This site on a DUF192 domain-containing protein from Gammaproteobacteria poses a mixed chemical problem. A binder must satisfy the backbone hydrogen-bonding groups of an exposed strand, cover the aromatic rings around it, and accommodate the charges of a nearby helix. The binder here is a nanobody. All structures and binding outcomes below are predicted by computation; none is measured.

Target sequence: MGRWSSLLALLVATAATADACEPAESLMQLPETQIVLENAAGTRHNIMVRVATGREARATGFQGVCPDVVRDMAILFIFPGQYFGSFHMHNVLAPLDIAFADESGRVLAVKTMALYQPGQTSPTYEPGGPFVYALEAAAGRLRMLLGGSLGGRLLVPQGARQ

Starting nanobody: QVQLQESGGGLVQPGGSLRLSCAASGSISSIGRMGWYRQDPGKGRELVALINTDGSIDYAGSVKGRFTISRDNAKNTVYLEMSSLKPEDTAVYYCNAQRKQEGRISTLFWGQGTQVTVSS

Backbone model:
């Protein structure tokens, strides 16, 4: 008489897989600061960012984060010096904008990063040279605030580098 | 942590051939992809050819059928065999290595560049 009971127990266990994204507990533990985005016309916008200065925080970024959390957040990646590197969209659940900046905060590039499509070579994104800052936000947000890549700046408080 | 040493550039006539070499040293087990980029004066750099970790190869359309990339795993060296060279192939050629992805980022390594000049 236990044949039907074991079948039901296994099916109920699969419902736990519905939690495919997370509110990003590790991101909520990062320091917050306000930065200023200045576009080529000199228009300034204040935004709140989570600051990723550690190796692990930079590697994690928005991986696994629910799209509605991504919509309301920005991550400022800070490298200890001029860094030659690229970003990937593996395990990122919403499309992103990224802005790269040099040590003085001058914007080098602004790019939109589409969702990664499994089964294809993972695209990479980089500004064509070294950078010190990378800023990520939901797709469209940085293009709106900075415009294209030329003439923009990130004004990063000195204390954020700590 | 990864050093790249290029050689083989030079001056060549249109229709000629050159072979570029790039020897990798240091933390070479961390490298995922290797290849070549080139840069014209005043332009951004462009991909020429990449060998991916699985051995698959990507060529820029402008060099497909004329250039061949290969790797000698025993020497940790990649080669670019360039044939049927055209004046528009004139550029500085950079060896590139890409660290295996860790999370959201990969480190890029660059050689110093080697000049290729086709008799403009």
């Amino acid at each position: 008489m236990g044949r039907w009971s074991s079948l039901l127990a296994l099916l109920v266990a699969t419902a736990a897989t519905a939690d495919a994204c997370e509110p990003a507990e590790s991101l909520m533990q990062l320091p917050e600061t306000q930065i200023v985005l200045e576009n080529a016309a000199g228009t300034r916008h204040n935004i709140m960012v989570r600051v990723a200065t550690g190796r692990e925080a930079r590697a994690t970024g928005f991986q696994g984060v629910c799209p509605d959390v991504v919509r309301d957040m920005a991550i400022l990646f800070i490298f200890p010096g001029q860094y030659f590197g690229s970003f990937h969209m593996h395990n990122v659940l919403a499309p992103l904008d990224i802005a790269f900046a040099d040590e003085s905060g001058r914007v080098l590039a602004v790019k939109t990063m589409a969702l990664y499509q499994p089964g294809q070579t993972s695209p990479t994104y980089e500004p064509g040279g070294p950078f010190v800052y990378a800023l990520e936000a939901a797709a469209g947000r940085l293009r709106m605030l900075l415009g294209g890549s030329l003439g923009g700046r990130l004004l990063v408080p000195q204390g954020a580098r700590q | 942590q990864v050093q790249l040493q290029e050689s083989g550039g030079g001056l060549v006539q249109p229709g000629g051939s050159l072979r570029l070499s790039c020897a990798a040293s240091g933390s070479i087990s961390s490298i995922g992809r290797m290849g070549w980029y080139r840069q014209d004066p005043g332009k951004g750099r462009e991909l020429v050819a990449l060998i991916n970790t699985d051995g698959s190869i990507d060529y820029a359309g402008s060099v497909k059928g004329r250039f061949t990339i290969s790797r000698d795993n025993a020497k940790n060296t990649v080669y670019l065999e360039m044939s049927s060279l055209k004046p528009e192939d004139t550029a500085v050629y950079y060896c590139n290595a890409q660290r295996k992805q860790e999370g959201r980022i990969s480190t890029l390594f660059w050689g110093q560049g080697t000049q290729v000049t086709v008799s403009s």

Numbering runs sequentially along each chain, with no antibody scheme. The nanobody starts with its CDR3 loop lying along target residues Phe84 to His88. Each mutant is compared with the parent sequence, meaning the best design so far.

## Mutant 1

The binder with S106L is predicted to fall far short of the parent sequence. Its Ser106, in CDR3, pairs backbone to backbone with target Ser86, whereas the mutant has no reliable pose. Leucine could make the same backbone bond, so its bulk or lack of a hydroxyl is the likelier problem.

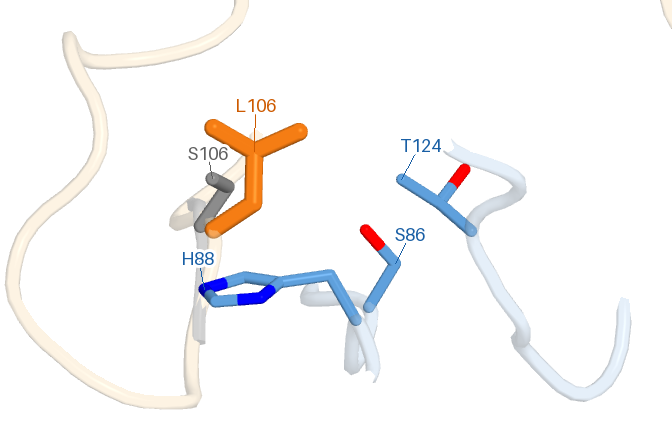
S106L beside target Ser86, His88 and Thr124, with the old side chain gray, the new one orange and target residues blue. The close-ups each come from a single predicted structure, whose polar contacts are dashed; the description keeps to bonds found in a majority of the models.

## Mutant 2

In silico, E102R+S106E+T107V looks like a major downgrade. In CDR3, Glu102 grazes target Arg55 and Ala59, while Thr107 hydrogen-bonds to and rests against target Tyr83. The mutant reverses a charge, enlarges position 106 and removes a hydroxyl. It finds no clear placement, and any of these changes could be responsible.

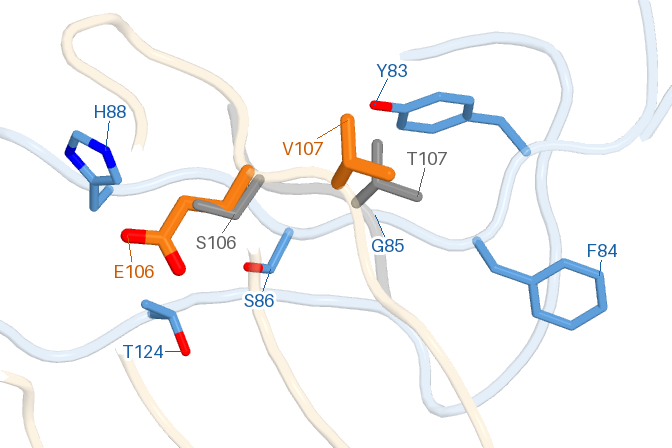
S106E+T107V near target Tyr83, Ser86 and His88.

## Mutant 3

For Q101A, the predicted call is enhanced binding. CDR3's Gln101 packs against and hydrogen-bonds to target His88, which alanine only brushes. Lost contacts do not explain a gain, though a smaller side chain may let the loop settle better. Q101A joins the parent sequence.

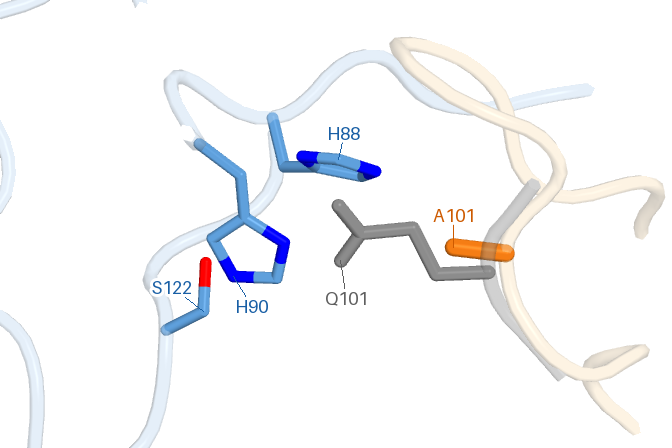
Q101A near target His88, His90 and Ser122.

## Mutant 4

Bearing D58T+R104L+S106Y, the binder is expected to bind much less strongly. Asp58 in CDR2 hardly reaches the target. Arg104 in CDR3, however, forms a salt bridge with target Glu136, bonds to the backbone of Ala59 and His88, and packs against Ala59, Gln63, Phe87 and Val92. Leucine cannot supply that charge, but the crowding of position 106 could equally explain the loss of a dependable pose.

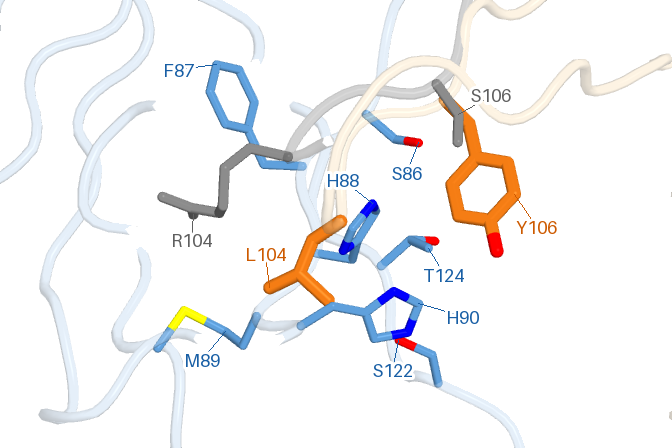
R104L+S106Y, overlaid on the parent's pose, near target Ser86, Phe87 and His88.

## Mutant 5

When R104W is modeled, the complex is severely destabilized, with no trustworthy pose. This isolates position 104. Tryptophan is large but rigid and neutral, which suggests that the site needs arginine's flexible reach and its charge opposite target Glu136.

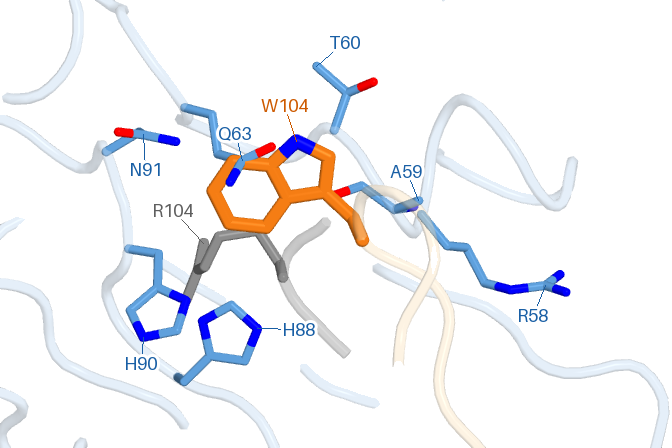
R104W, overlaid on the parent's pose, near target Ala59, Gln63 and His88.

## Mutant 6

The binder with A101E+G103E+T107I is predicted to underperform the parent sequence badly. Ala101 skims target His88, and Gly103 bonds to that residue through its own backbone. Adding two acids here while removing the hydroxyl facing target Tyr83 leaves no convincing complex, and the effects cannot be separated.

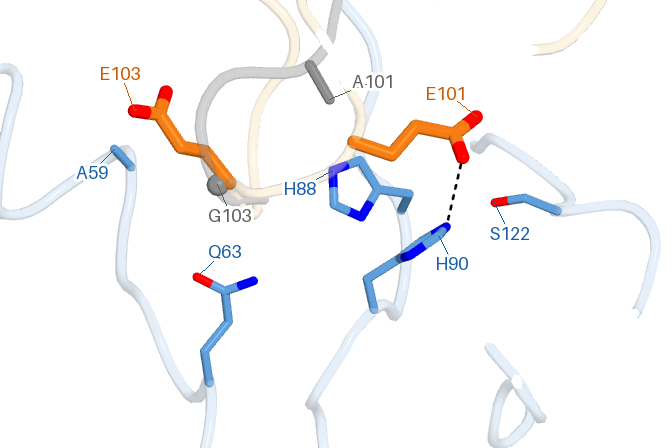
A101E+G103E near target Ala59, Gln63 and His88.

## Mutant 7

Checked in silico, E102R+R104G+S106F looks like a steep downgrade. In the current parent, Glu102 forms a salt bridge with target Arg55, which an arginine would tend to repel. The mutant also deletes the Arg104 side chain and puts a ring at 106, so its uncertain placement has several plausible causes.

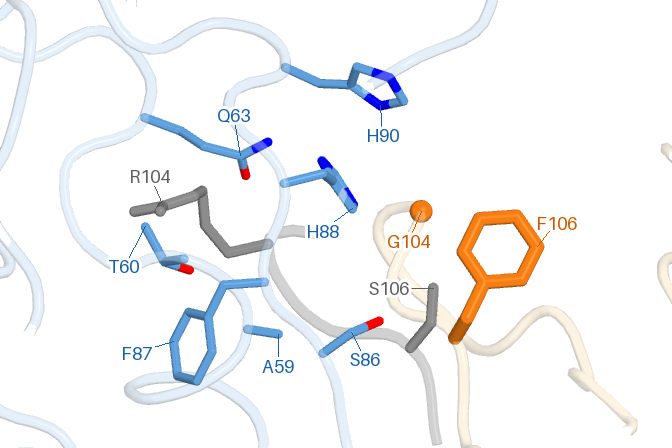
R104G+S106F, overlaid on the parent's pose, near target Ala59, Ser86 and Phe87.

## Mutant 8

The prediction for R104I+I105P+T107S is sharply reduced binding. CDR3's Ile105 nestles against target Arg58, Phe79, Tyr83 and Phe87, a largely aromatic patch suited to a hydrophobic side chain. Proline constrains the backbone there, although losing Arg104 might alone account for the unresolved pose. Serine keeps the hydroxyl at 107, but its effect is masked.

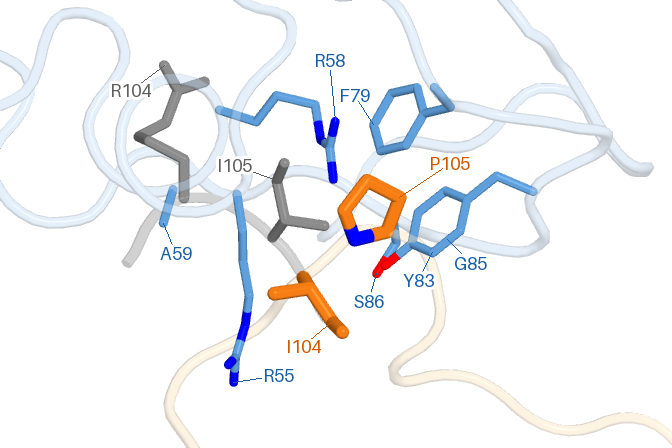
R104I+I105P, overlaid on the parent's pose, near target Arg58, Phe79 and Tyr83.

## Mutant 9

With R33T+G103T+T107I, the binder is expected to bind far more weakly. Arg33 in CDR1 only lightly meets target Thr121, Ser122 and Thr124. The other changes put branched side chains where the loop bonds to target His88 and Tyr83, making them likelier reasons why no firm pose emerges.

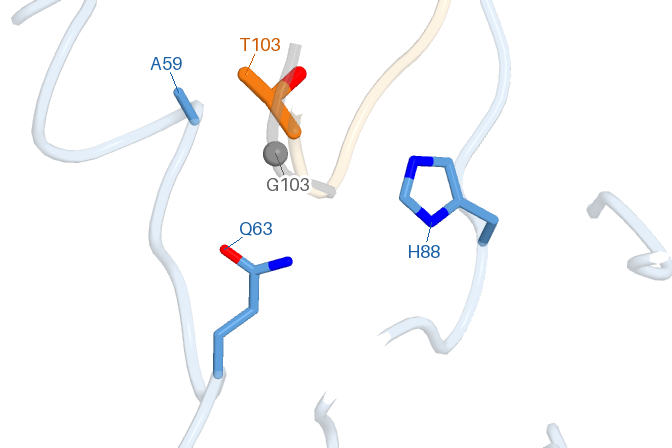
G103T near target Ala59, Gln63 and His88.

## Mutant 10

Modeling G103Y greatly destabilizes the complex and gives no credible pose. Gly103 bonds to target His88 using backbone alone. The position probably needs glycine's small size or unusual backbone freedom, consistent with the earlier mutants carrying glutamate and threonine there.

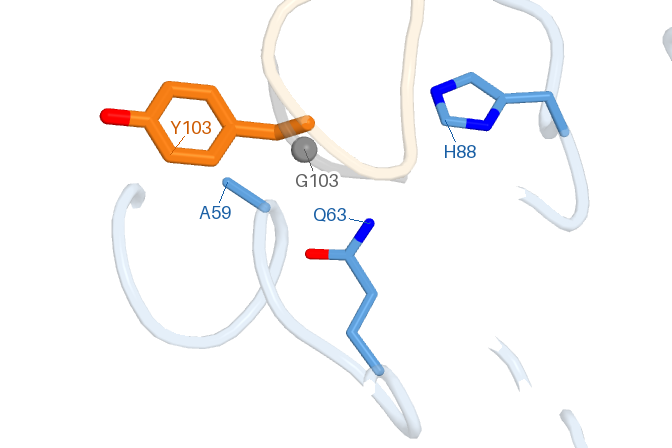
G103Y near target Ala59, Gln63 and His88.

## Mutant 11

The binder with R104P+S106G+T107Y is predicted to trail the parent sequence by a wide margin. Proline removes both the salt bridge to target Glu136 and a backbone hydrogen-bond donor. With no settled pose, little can be learned about glycine opposite target Ser86 or tyrosine against Tyr83.

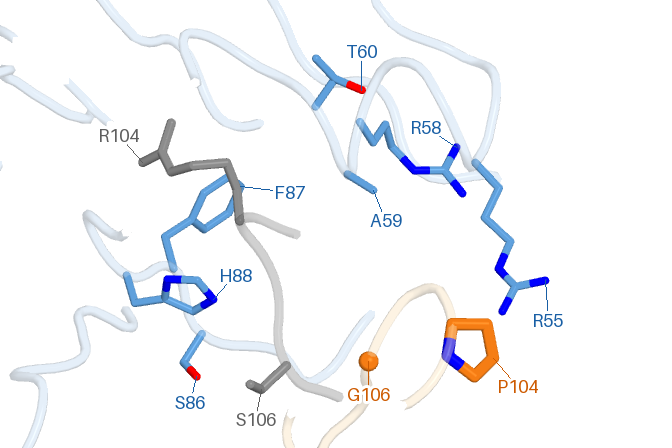
R104P+S106G, overlaid on the parent's pose, near target Ala59, Ser86 and His88.

## Mutant 12

In silico, E102I+T107N+L108D looks like a large step down. CDR3's Leu108 pairs with the backbone of target Phe84 and packs against Phe84, Gly85, Ser86 and Glu126. Aspartate may be repelled by that glutamate. The mutant, which cannot be placed reliably, also gives up the salt bridge to target Arg55 and alters the contact with Tyr83.

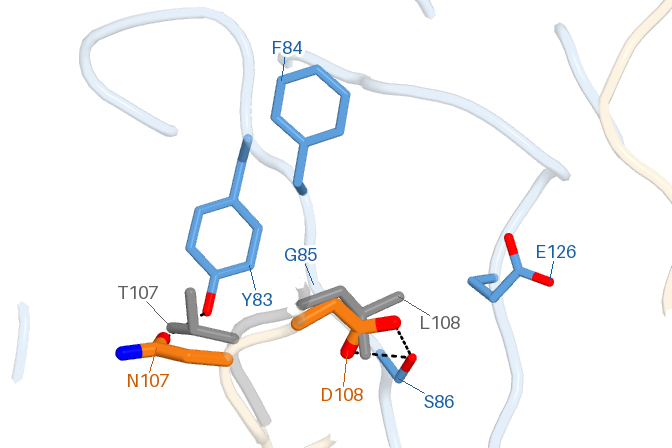
T107N+L108D near target Tyr83, Phe84 and Glu126.

## Mutant 13

For T107I, the predicted call is greatly reduced binding. This change alone is enough to lose a well-defined pose. Isoleucine replaces the hydroxyl that bonds to target Tyr83 with a larger hydrocarbon branch, so either lost polarity or crowding near the backbone could be the cause.

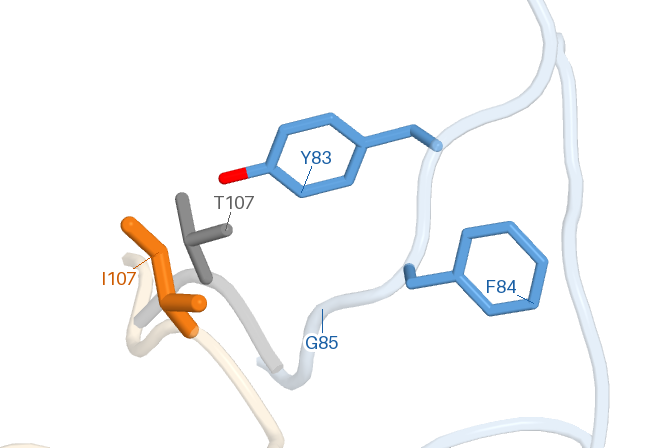
T107I near target Tyr83, Phe84 and Gly85.

## Mutant 14

Bearing I57T+Q98M+L108H, the binder is expected to bind more strongly. His108 keeps the backbone bond to target Phe84 and the packing on Gly85 and Ser86. It trades leucine's packing on Phe84 and Glu126 for a hydrogen bond to Ser86. Met98 in CDR3 brushes target Ser86 and Thr124, where glutamine had no lasting contact, while CDR2 position 57 stays clear of the target.

A ring that both packs and hydrogen-bonds plausibly suits this partly polar surface, but no change is isolated. All three enter the parent sequence.

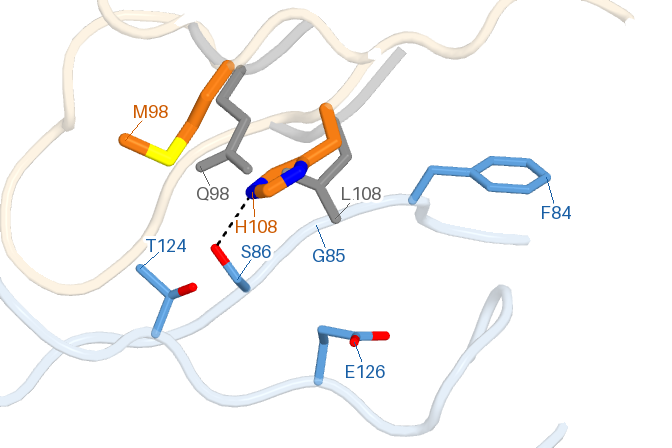
Q98M+L108H near target Phe84, Ser86 and Thr124.

## Mutant 15

When I28V+E102Y+T107Q is modeled, the complex is about as stable as before. Tyr102 exchanges the salt bridge with target Arg55 for packing along helix residues Arg55, Glu56 and Ala59, plus a hydrogen bond to Glu56. Gln107 still rests on target Tyr83 but loses threonine's hydrogen bonds, so these are not indispensable. CDR1 position 28 makes no steady contact either way. Gains and losses may cancel, and the parent sequence stays.

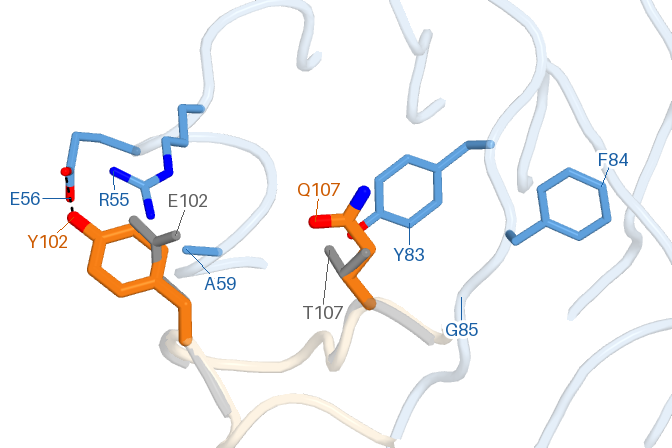
E102Y+T107Q near target Arg55, Glu56, Ala59 and Tyr83.

## Mutant 16

The binder with R33V+S106R+T107G is predicted to do far worse than the parent sequence. Besides shortening the lightly engaged Arg33, it places a long side chain opposite target Ser86 and removes the one resting on Tyr83. Either CDR3 change could explain why no pose is reliable.

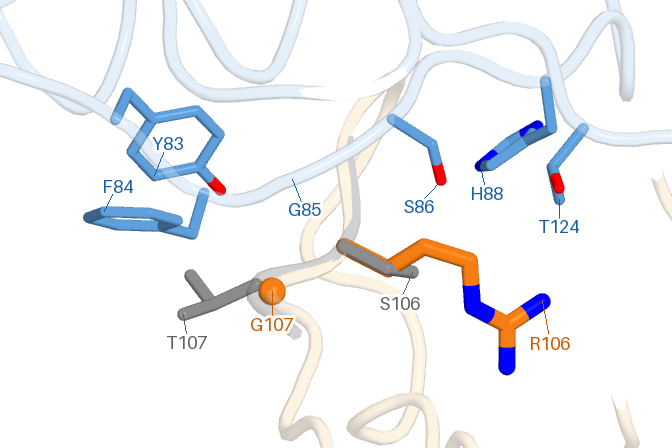
S106R+T107G near target Tyr83, Ser86 and His88.

## Mutant 17

Checked in silico, R33N+G103I+S106N looks like a heavy downgrade, without a dependable pose. Arg33 is peripheral, whereas Gly103 and Ser106 make backbone bonds to target His88 and Ser86. Enlarging both probably disturbs that close fit, though asparagine's own effect is unknown.

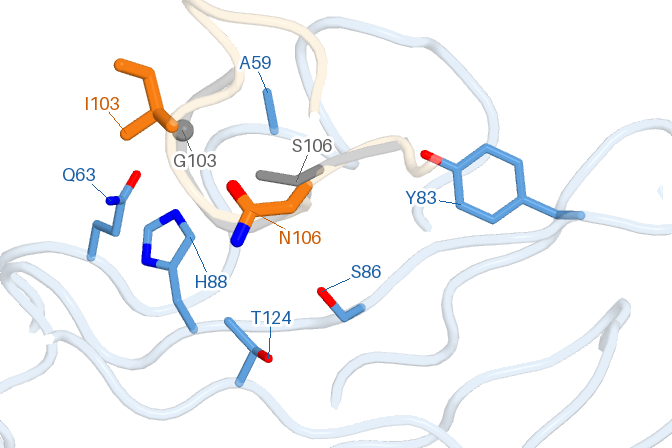
G103I+S106N near target Ala59, Ser86 and His88.

## Mutant 18

The prediction for G32A+R99L+E102Y is enhanced binding. Tyr102 again replaces the salt bridge with packing on target Arg55, Glu56 and Ala59 and a hydrogen bond to Glu56, this time with Thr107 retained. Positions 32 in CDR1 and 99 in CDR3 have no steady target contact before or after. Elsewhere, binder Arg33 gains a hydrogen bond to target Thr124, and His108 now packs on target Phe84.

Tyrosine's broader coverage of the helix is a plausible contributor, but the other changes may help by shaping the loops. All three are kept.

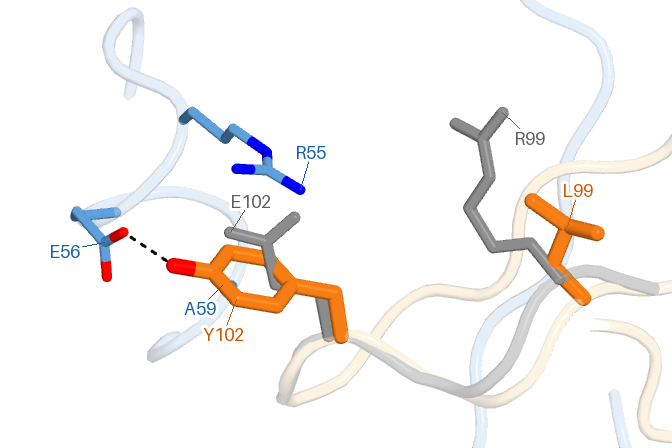
R99L+E102Y, shown with target Arg55, Glu56 and Ala59.

## What the target wants

The best design carries G32A+I57T+Q98M+R99L+Q101A+E102Y+L108H. It is predicted to bind far better than the starting nanobody, with moderate confidence in the modeled interface.

Final sequence: QVQLQESGGGLVQPGGSLRLSCAASGSISSIARMGWYRQDPGKGRELVALINTDGSTDYAGSVKGRFTISRDNAKNTVYLEMSSLKPEDTAVYYCNAMLKAYGRISTHFWGQGTQVTVSS

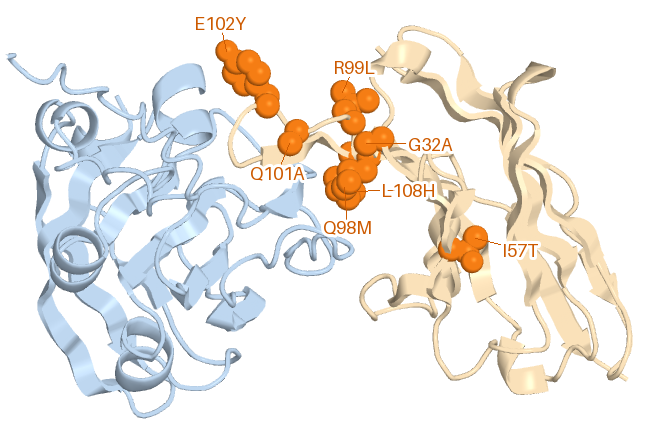
The final complex, with the target pale blue, the binder pale orange and side chains that differ from the start as orange spheres.

The predictions favor a CDR3 that pairs its backbone with the target from Phe84 to His88. Its core is glycine at 103, arginine at 104 reaching target Glu136, a hydrophobic Ile105 against the aromatic patch, a small serine at 106, and threonine at 107 against target Tyr83, where glutamine appears tolerable. Framework Trp110 covers target Phe84.

Around that core, the predictions favor a small alanine at 101. With support only from combined changes, they also favor tyrosine at 102 along the helix, histidine at 108 by target Ser86, and Met98 alongside Arg33 at target Thr124. They argue against replacing Arg104, adding bulk at 103 or 106, and isoleucine at 107. Less certainly, they disfavor a positive charge facing target Arg55 or a negative one beside Glu126.